# A nanobody at the surface of an I42 protease inhibitor

The starting design was a nanobody (VHH) that lay across several strands and a short helix of its target, a protease inhibitor I42 family protein from Cyanophyceae. All structures and binding outcomes described here were predicted by computer, and none was measured.

Target sequence: MSEITLTQADNGRTIDIWVGDRLDVNLRENPTTGFQWGIDQNNDEVLRVEGAEYISPTTSPIGGAGQRTFTFIGQQSGTAELRLKLWREWQGESSVVERFTVTIQVHD

Starting nanobody: EVQLVESGGGVVQPGGSLRLSCVASRISLRHQSHAWYRQTPGNQRDWLATIMPGDGIGYADSVKGRFTVSRDNAKNTVYLQMNSLRPEDTALYYCRDVTLDYWGQGTLVTVSS

Co-folded model of the target and the binder:
């Protein structure tokens, strides 16, 4: 089992992992705007979601961005197109201001 | 497998109250936004309320003041307390983990005399 961490810099990439590997996707989230990251699309049979941790920004005078970390496990060989979106869910799809997309190829 | 299971629906007279529950399995609710929606036949699902990880809460205008969302992290459960129910509240009620995009199967609420 390996642990792989992606950030916004990995947007648009294809990532190879093995069954049993842990994949974390760590994205910046600004709490003052009400926008939150959510899963837009995933293949749960190939890439199983474990959860998402949200860590508030620091309260320093300069401020800081909060962090959202989605955790997945490679469940079955295949390909998952993972799409995440930054939005206010109650305002619907038109509220999406940022997207994160990676292709995950899971090998056994 | 992540599952959300709604319960607490039923038949109630106008002006009555019901409390809906949504129990999550295989994930902790602590870090996600959870929402309640409802759907009538032939219509899209309508958003009702969202509770966020820091317990920030939003309501649709149609239910504000009558419905209250809450969360019990120890029981891994989100609640919707519905008061002053009206016939137009009759619908299939769904809970949703907004962050992970999971939906429950729904629980039916019927408000009729």
């Amino acid at each position: 089992m390996s642990e792989i961490t992606l950030t916004q810099a990995d947007n648009g990439r294809t990532i190879d992992i093995w069954v049993g590997d842990r994949l974390d996707v760590n994205l910046r989230e600004n709490p003052t705007t009400g926008f939150q990251w959510g899963i837009d699309q995933n293949n749960d049979e190939v890439l199983r979601v474990e959860g998402a941790e949200y860590i508030s920004p620091t309260t320093s005078p300069i401020g800081g961005a909060g962090q959202r970390t989605f955790t997945f496990i490679g469940q079955q060989s295949g390909t998952a197109e993972l799409r995440l979106k930054l939005w206010r869910e109650w305002q619907g799809e038109s509220s999406v201001v940022e997207r994160f997309t990676v292709t995950i190829q899971v090998h056994d | 497998e992540v599952q959300l299971v709604e319960s607490g629906g039923g038949v109630v007279q106008p002006g009555g109250s019901l409390r809906l529950s949504c129990v999550a399995s295989r994930i902790s609710l602590r870090h996600q936004s959870h929402a309640w929606y409802r759907q009538t036949p032939g219509n899209q699902r309508d958003w009702l309320a969202t509770i966020m990880p820091g317990d920030g809460i939003g309501y649709a205008d149609s239910v504000k003041g009558r419905f209250t969302v809450s969360r019990d992290n120890a029981k891994n459960t989100v609640y919707l307390q519905m008061n002053s129910l009206r016939p137009e509240d009759t619908a299939l009620y769904y809970c949703r983990d907004v962050t992970l995009d999971y939906w429950g199967q729904g629980t039916l609420v019927t408000v009729s005399s």

Residues are numbered sequentially along each chain, not by an antibody scheme.

The binder's third binding loop, CDR3, ran along the strands. Its Thr99 made a backbone-to-backbone hydrogen bond with target Ile39 and leaned on target Phe70, while Leu100 rested on the target's Val49, Gly51 and Phe70. Binder Tyr102 also met Val49 and hydrogen-bonded to target Asp44.

On the helix, target Glu89 formed a salt bridge with binder Arg96, accepted hydrogen bonds from binder Tyr37 and Thr50, and touched binder Val98. Target Trp90 lay against the binder's Trp47 and Met52, and target Gln36 met Met52 and binder Ser33. In CDR1, His31 sat against target Glu53, with its backbone hydrogen-bonded to target Arg68.

Each new design was made from the best so far, called the incumbent, and compared with it. All changes were in the binder.

## CDR1 and the flanks of CDR3

As I read the prediction, His31Tyr + Gln32Asn was a loss for binding. In CDR1, Tyr31 kept the backbone hydrogen bond to target Arg68 but gave up the histidine's contact with target Glu53. Position 32 only grazed the target with either amide side chain. Binder Pro53 gained a contact with target Gln36, apparently too little to compensate, and neither change could be blamed alone.

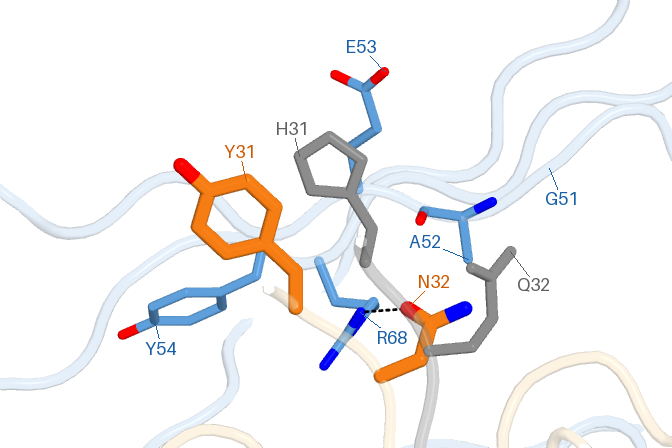
His31Tyr + Gln32Asn, with old side chains in gray, new ones in orange, and target residues including Glu53, Tyr54 and Arg68 in blue. Only one of the repeated predictions is pictured each time, with dashes for its possible hydrogen bonds; the text counts only contacts that most of the models share.

What Arg26Lys + Arg96Val did, basically, was reduce predicted binding sharply. Position 26 in CDR1 stayed positive and still just brushed target Glu50. In CDR3, however, the short, neutral Val96 made no lasting contact where arginine had paired with target Glu89. The missing salt bridge seemed the likelier cause, and a new hydrogen bond from binder Gln32 to target Arg68 did not rescue the design.

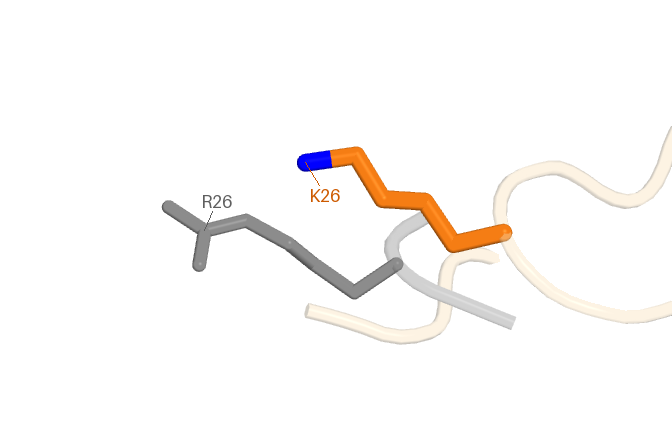
Arg26Lys, with no target residue near enough to be drawn.

Modelled affinity following Arg26Gln + Tyr102Val turned out lower. Gln26 remained at the fringe, near target Glu50. Val102, lacking tyrosine's reach and hydroxyl, lost both the hydrogen bond to target Asp44 and the contact with target Val49, which probably mattered more. Elsewhere, binder Ile27 settled against target Gly51, and binder Met52 left target Gln36.

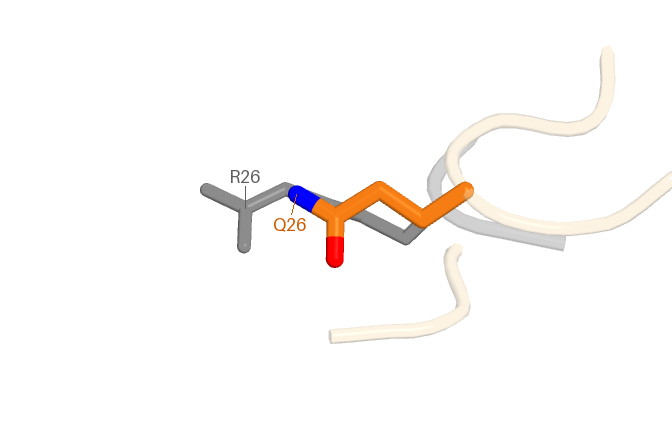
The Arg26Gln site, too far from the target for any of its residues to appear.

## The target's Glu89 and the patch around Phe70

For Thr50Asp + Asp101Leu, computed binding to the target was far lower. Thr50 in CDR2 had hydrogen-bonded to target Glu89, while Asp101 in CDR3 had only skimmed target Ile39. The design could not be placed reliably on the target, so its contacts were unknown. Repulsion between Asp50 and the glutamate was a plausible cause, though the leucine may also have contributed.

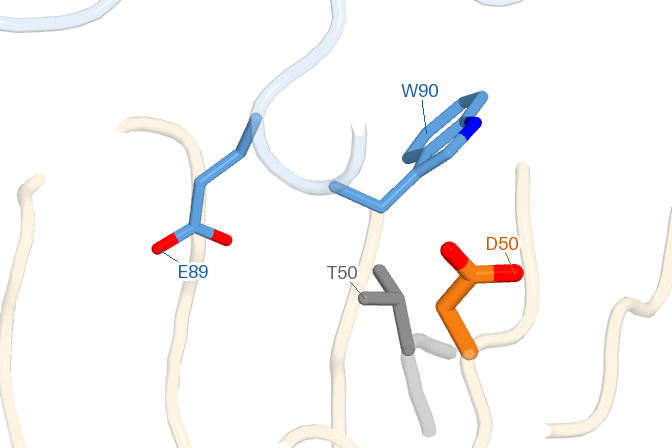
Thr50Asp beside target Glu89 and Trp90.

Leu100Ala amounted to a large loss for predicted binding. The leucine had covered the target's Val49, Gly51 and Phe70, and with alanine no dependable binding arrangement emerged. Because this change came alone, it showed that the prediction relied on that side chain. Glycine leaves room on a strand's surface, which leucine could presumably fill and a methyl group could not.

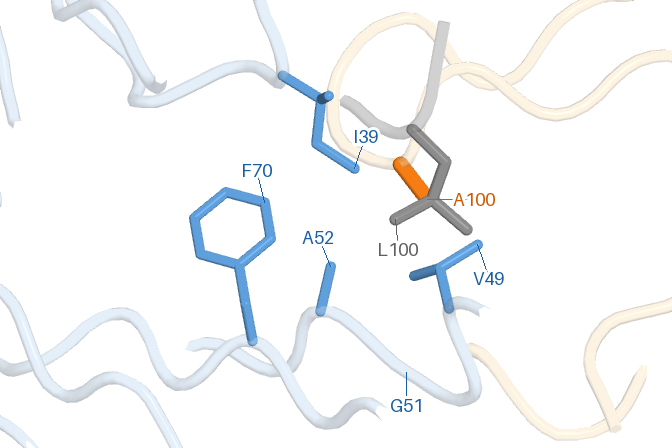
Leu100Ala among target residues including Val49, Gly51 and Phe70.

What Thr50Ser + Tyr102Ser did was weaken modelled binding. Ser50 retained a hydroxyl and the hydrogen bond to target Glu89, although the binder's framework Tyr37 lost its own bond to that residue. Ser102 no longer reached target Asp44 or Val49. As with valine, a short side chain at 102 looked like a poor substitute, but its effect was not isolated.

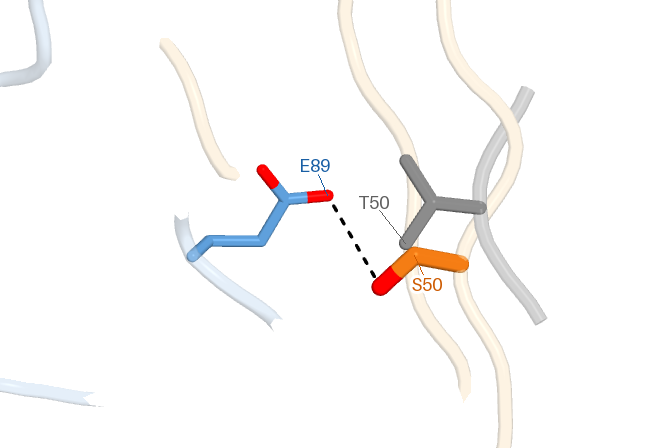
Thr50Ser next to target Glu89.

Predicted affinity following Arg96Ala + Leu100Met came out much lower. Alanine removed the charge that had paired with target Glu89, and methionine put a flexible, unbranched chain where leucine had fitted the nonpolar patch around target Phe70. The resulting complex was too uncertain to interpret. With both sites disturbed, it remained open whether methionine alone would be tolerated.

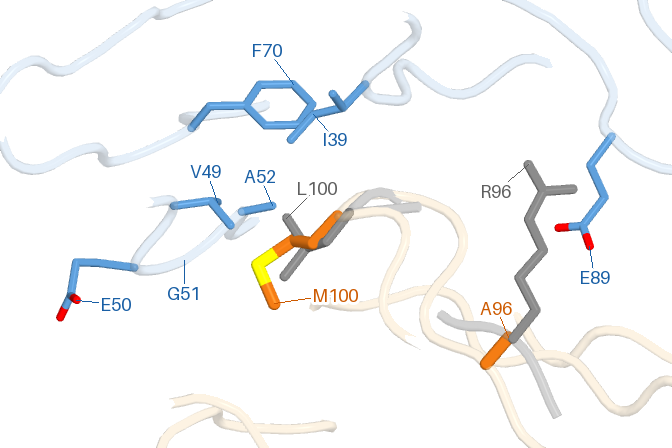
Arg96Ala + Leu100Met with target residues including Val49, Phe70 and Glu89.

For Thr99Ser + Leu100Asp, expected binding fell steeply, and the nanobody found no convincing position. Serine could in principle have kept threonine's backbone bond to target Ile39, though it offered less surface to target Phe70. Aspartate was the stronger suspect, since burying a carboxylate in the leucine's nonpolar site would strip away its water with little in return.

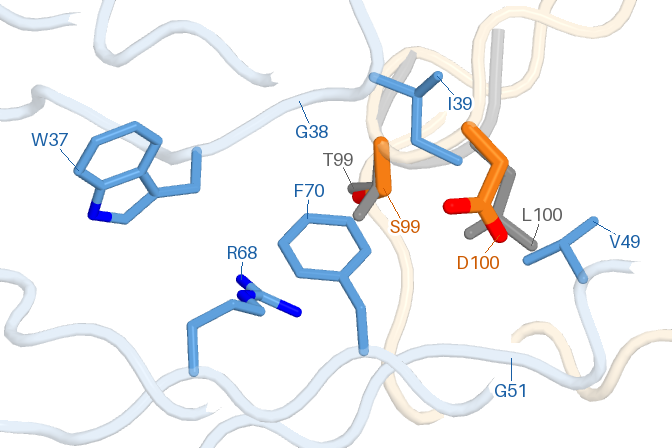
Thr99Ser + Leu100Asp laid onto the incumbent's pose, near target Ile39, Val49, Gly51 and Phe70.

## The target's strands at Tyr54 and Ile39

By my reading, His31Phe + Ile57Thr was a predicted loss for binding. Phe31 preserved the histidine's contacts with target Glu53 and Arg68, and position 57 in CDR2 had no consistent contact before or after. Binder Met52 slipped away from target Gln36, but otherwise the contacts explained little. The starting design remained the incumbent.

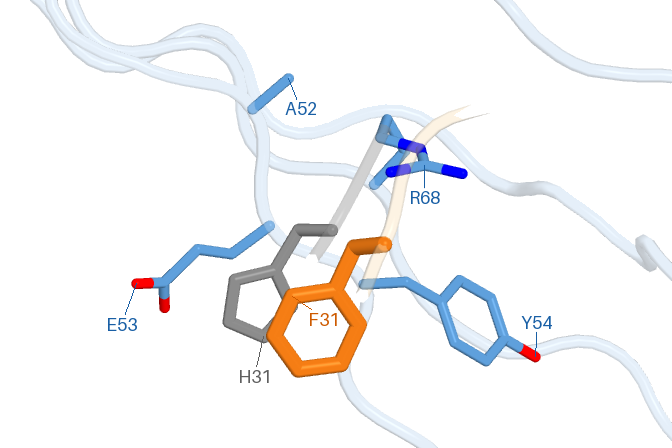
His31Phe with target Ala52, Glu53, Tyr54 and Arg68.

What His31Phe + Asp101Asn did was boost predicted binding. Phe31 again held target Glu53 and Arg68, and this time also lay against target Tyr54. Asn101 hydrogen-bonded to the backbone of target Ile39, which aspartate had hardly reached. An amide can donate a hydrogen bond and carries no negative charge, which may have suited this acidic target. Neither change was tested alone, and both were carried forward in the new incumbent.

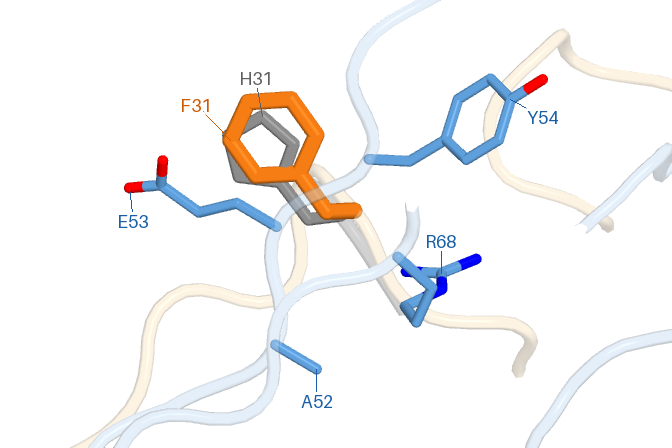
His31Phe alongside target Ala52, Glu53, Tyr54 and Arg68.

Computed affinity following Phe31Gln + Tyr102Asn turned out lower. Gln31 kept the contacts with target Glu53 and Arg68, but traded the ring's contact with target Tyr54 for a hydrogen bond to its backbone. Asn102 let go of target Asp44 and Val49. Binder Leu100 also lost Val49, while binder Ile27 gained target Gly51. The added polar bond apparently could not repay the loss of aromatic surface.

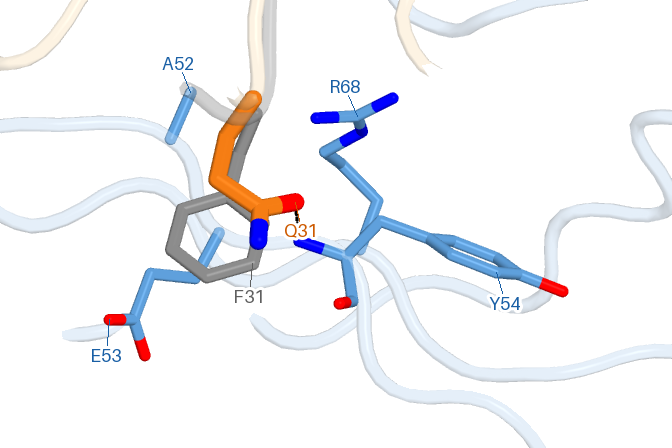
Phe31Gln near target Glu53, Tyr54 and Arg68.

For Phe31Met + Asn101Ile, modelled binding was far weaker. The design gave up the ring beside target Tyr54 and the asparagine that had bonded to target Ile39, and it yielded no trustworthy complex. Together with the earlier leucine, this hinted that position 101 disfavored bulky nonpolar side chains, though each had come with another change.

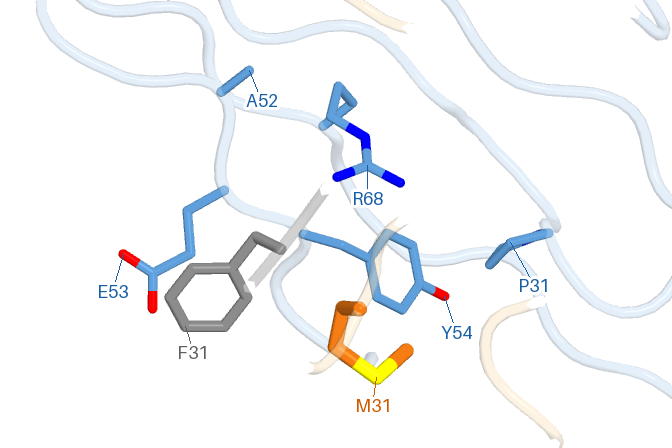
Phe31Met with target residues including Pro31, Glu53, Tyr54 and Arg68.

## CDR2 and the other binding loops

The way I saw it, Gly58Lys was a gain for predicted binding. Glycine at this CDR2 position had made no persistent contact, whereas lysine lay against target Trp90, and binder Thr50 now touched that ring too. Lysine's long hydrocarbon stem and positive tip can both interact favorably with an indole, which may explain the benefit. This single change joined the incumbent.

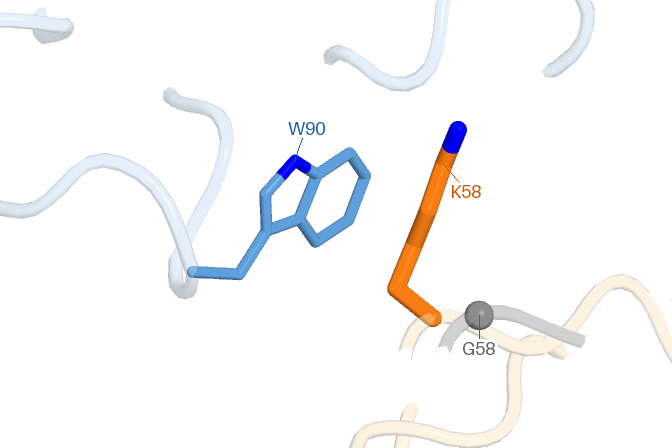
Gly58Lys beside target Trp90.

What Leu100Asn + Tyr102Asp did was cut expected binding severely, leaving no credible placement on the target. Asparagine, though close to leucine in size, brought a polar group to the site over target Val49, Gly51 and Phe70. Aspartate put a negative charge where tyrosine had touched and hydrogen-bonded to target Asp44. Either mismatch could have been responsible.

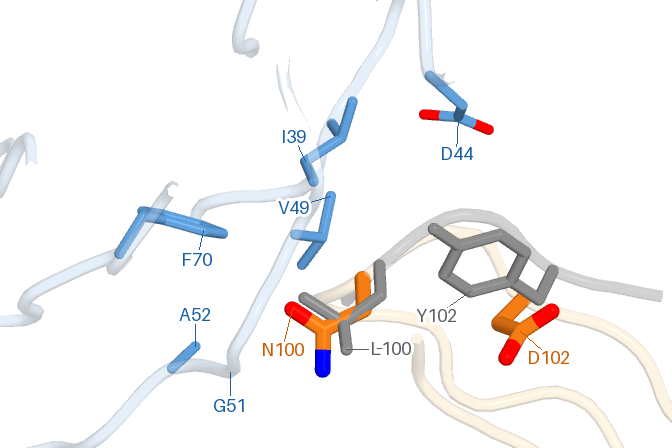
Leu100Asn + Tyr102Asp with target residues including Asp44, Val49, Gly51 and Phe70.

Predicted affinity following Gln32Asn + Pro53His turned out higher. In CDR2, proline had only brushed target Gln36 and Arg68, but the histidine ring rested against target Pro31 and Tyr54. Asn32 stayed marginal, like the glutamine before it, lightly touching target Ala52 and now Arg68. The contacts pointed toward His53 without proving it responsible, and both changes passed into the incumbent, although binder Tyr102 no longer pressed as closely on target Asp44.

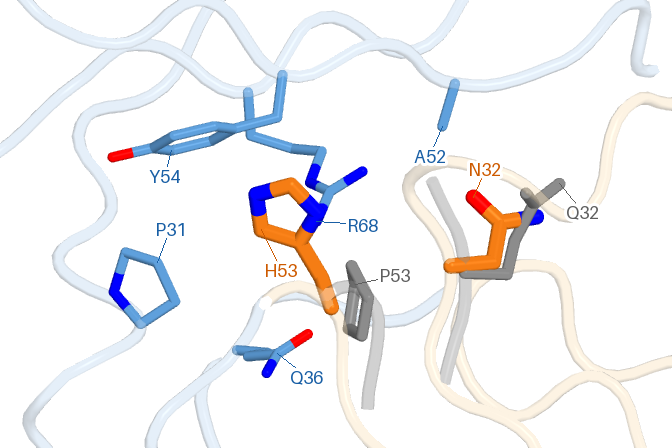
Gln32Asn + Pro53His with target Pro31, Gln36, Ala52, Tyr54 and Arg68.

For Phe31Tyr, computed binding held about steady. Tyrosine reproduced the contacts with target Glu53 and Tyr54 and the backbone bond to target Arg68, and its hydroxyl gained no partner. Tyrosine was thus tolerated here, suggesting that its earlier setback depended on the surrounding sequence. The incumbent kept Phe31.

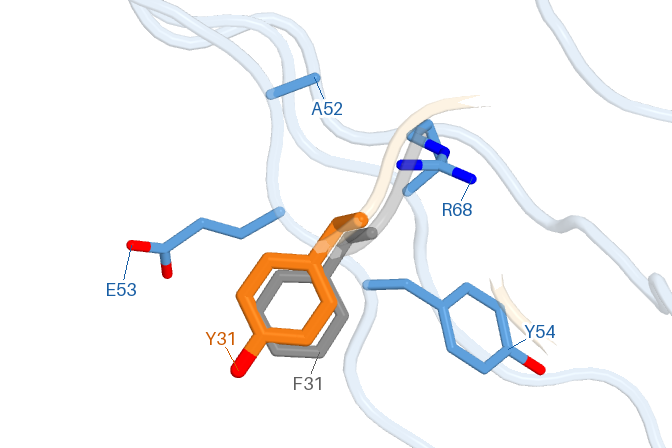
Phe31Tyr beside target Ala52, Glu53, Tyr54 and Arg68.

## The whole interface

The best design overall carried His31Phe + Gln32Asn + Pro53His + Gly58Lys + Asp101Asn. It was predicted to bind far better than the starting nanobody, and its interface was modelled with confidence.

Final nanobody: EVQLVESGGGVVQPGGSLRLSCVASRISLRFNSHAWYRQTPGNQRDWLATIMHGDGIKYADSVKGRFTVSRDNAKNTVYLQMNSLRPEDTALYYCRDVTLNYWGQGTLVTVSS

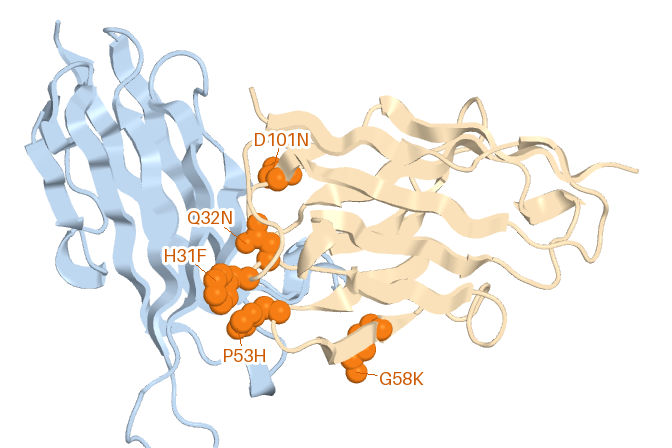
The final complex, with the target in pale blue, the binder in pale orange, and side chains that differ from the start as orange spheres.

The predictions favored a binder that kept CDR3 seated on the target's strands: Leu100 on the nonpolar patch of Val49, Gly51 and Phe70, Tyr102 spanning target Val49 and Asp44, and Thr99 and a neutral amide at 101 bonding to target Ile39. Around target Glu89, they favored hydroxyl donors at binder positions 37 and 50. Arg96 also appeared worth keeping, since both designs that replaced it fared far worse, although its salt bridge was not among the final contacts.

The predicted gains came with added contact on the target's aromatic residues, through rings at binder positions 31 and 53 against Tyr54 and a lysine at 58 against Trp90. Binder Arg26 ended up close to the like-charged target Arg48, a possible liability that no design tested alone.

The clearest thing to avoid was shrinking Leu100. On the less direct evidence of paired changes, the predictions also disfavored polar residues at 100, short side chains at 102, bulky nonpolar ones at 101, and acidic groups facing the target's Glu89 or Asp44.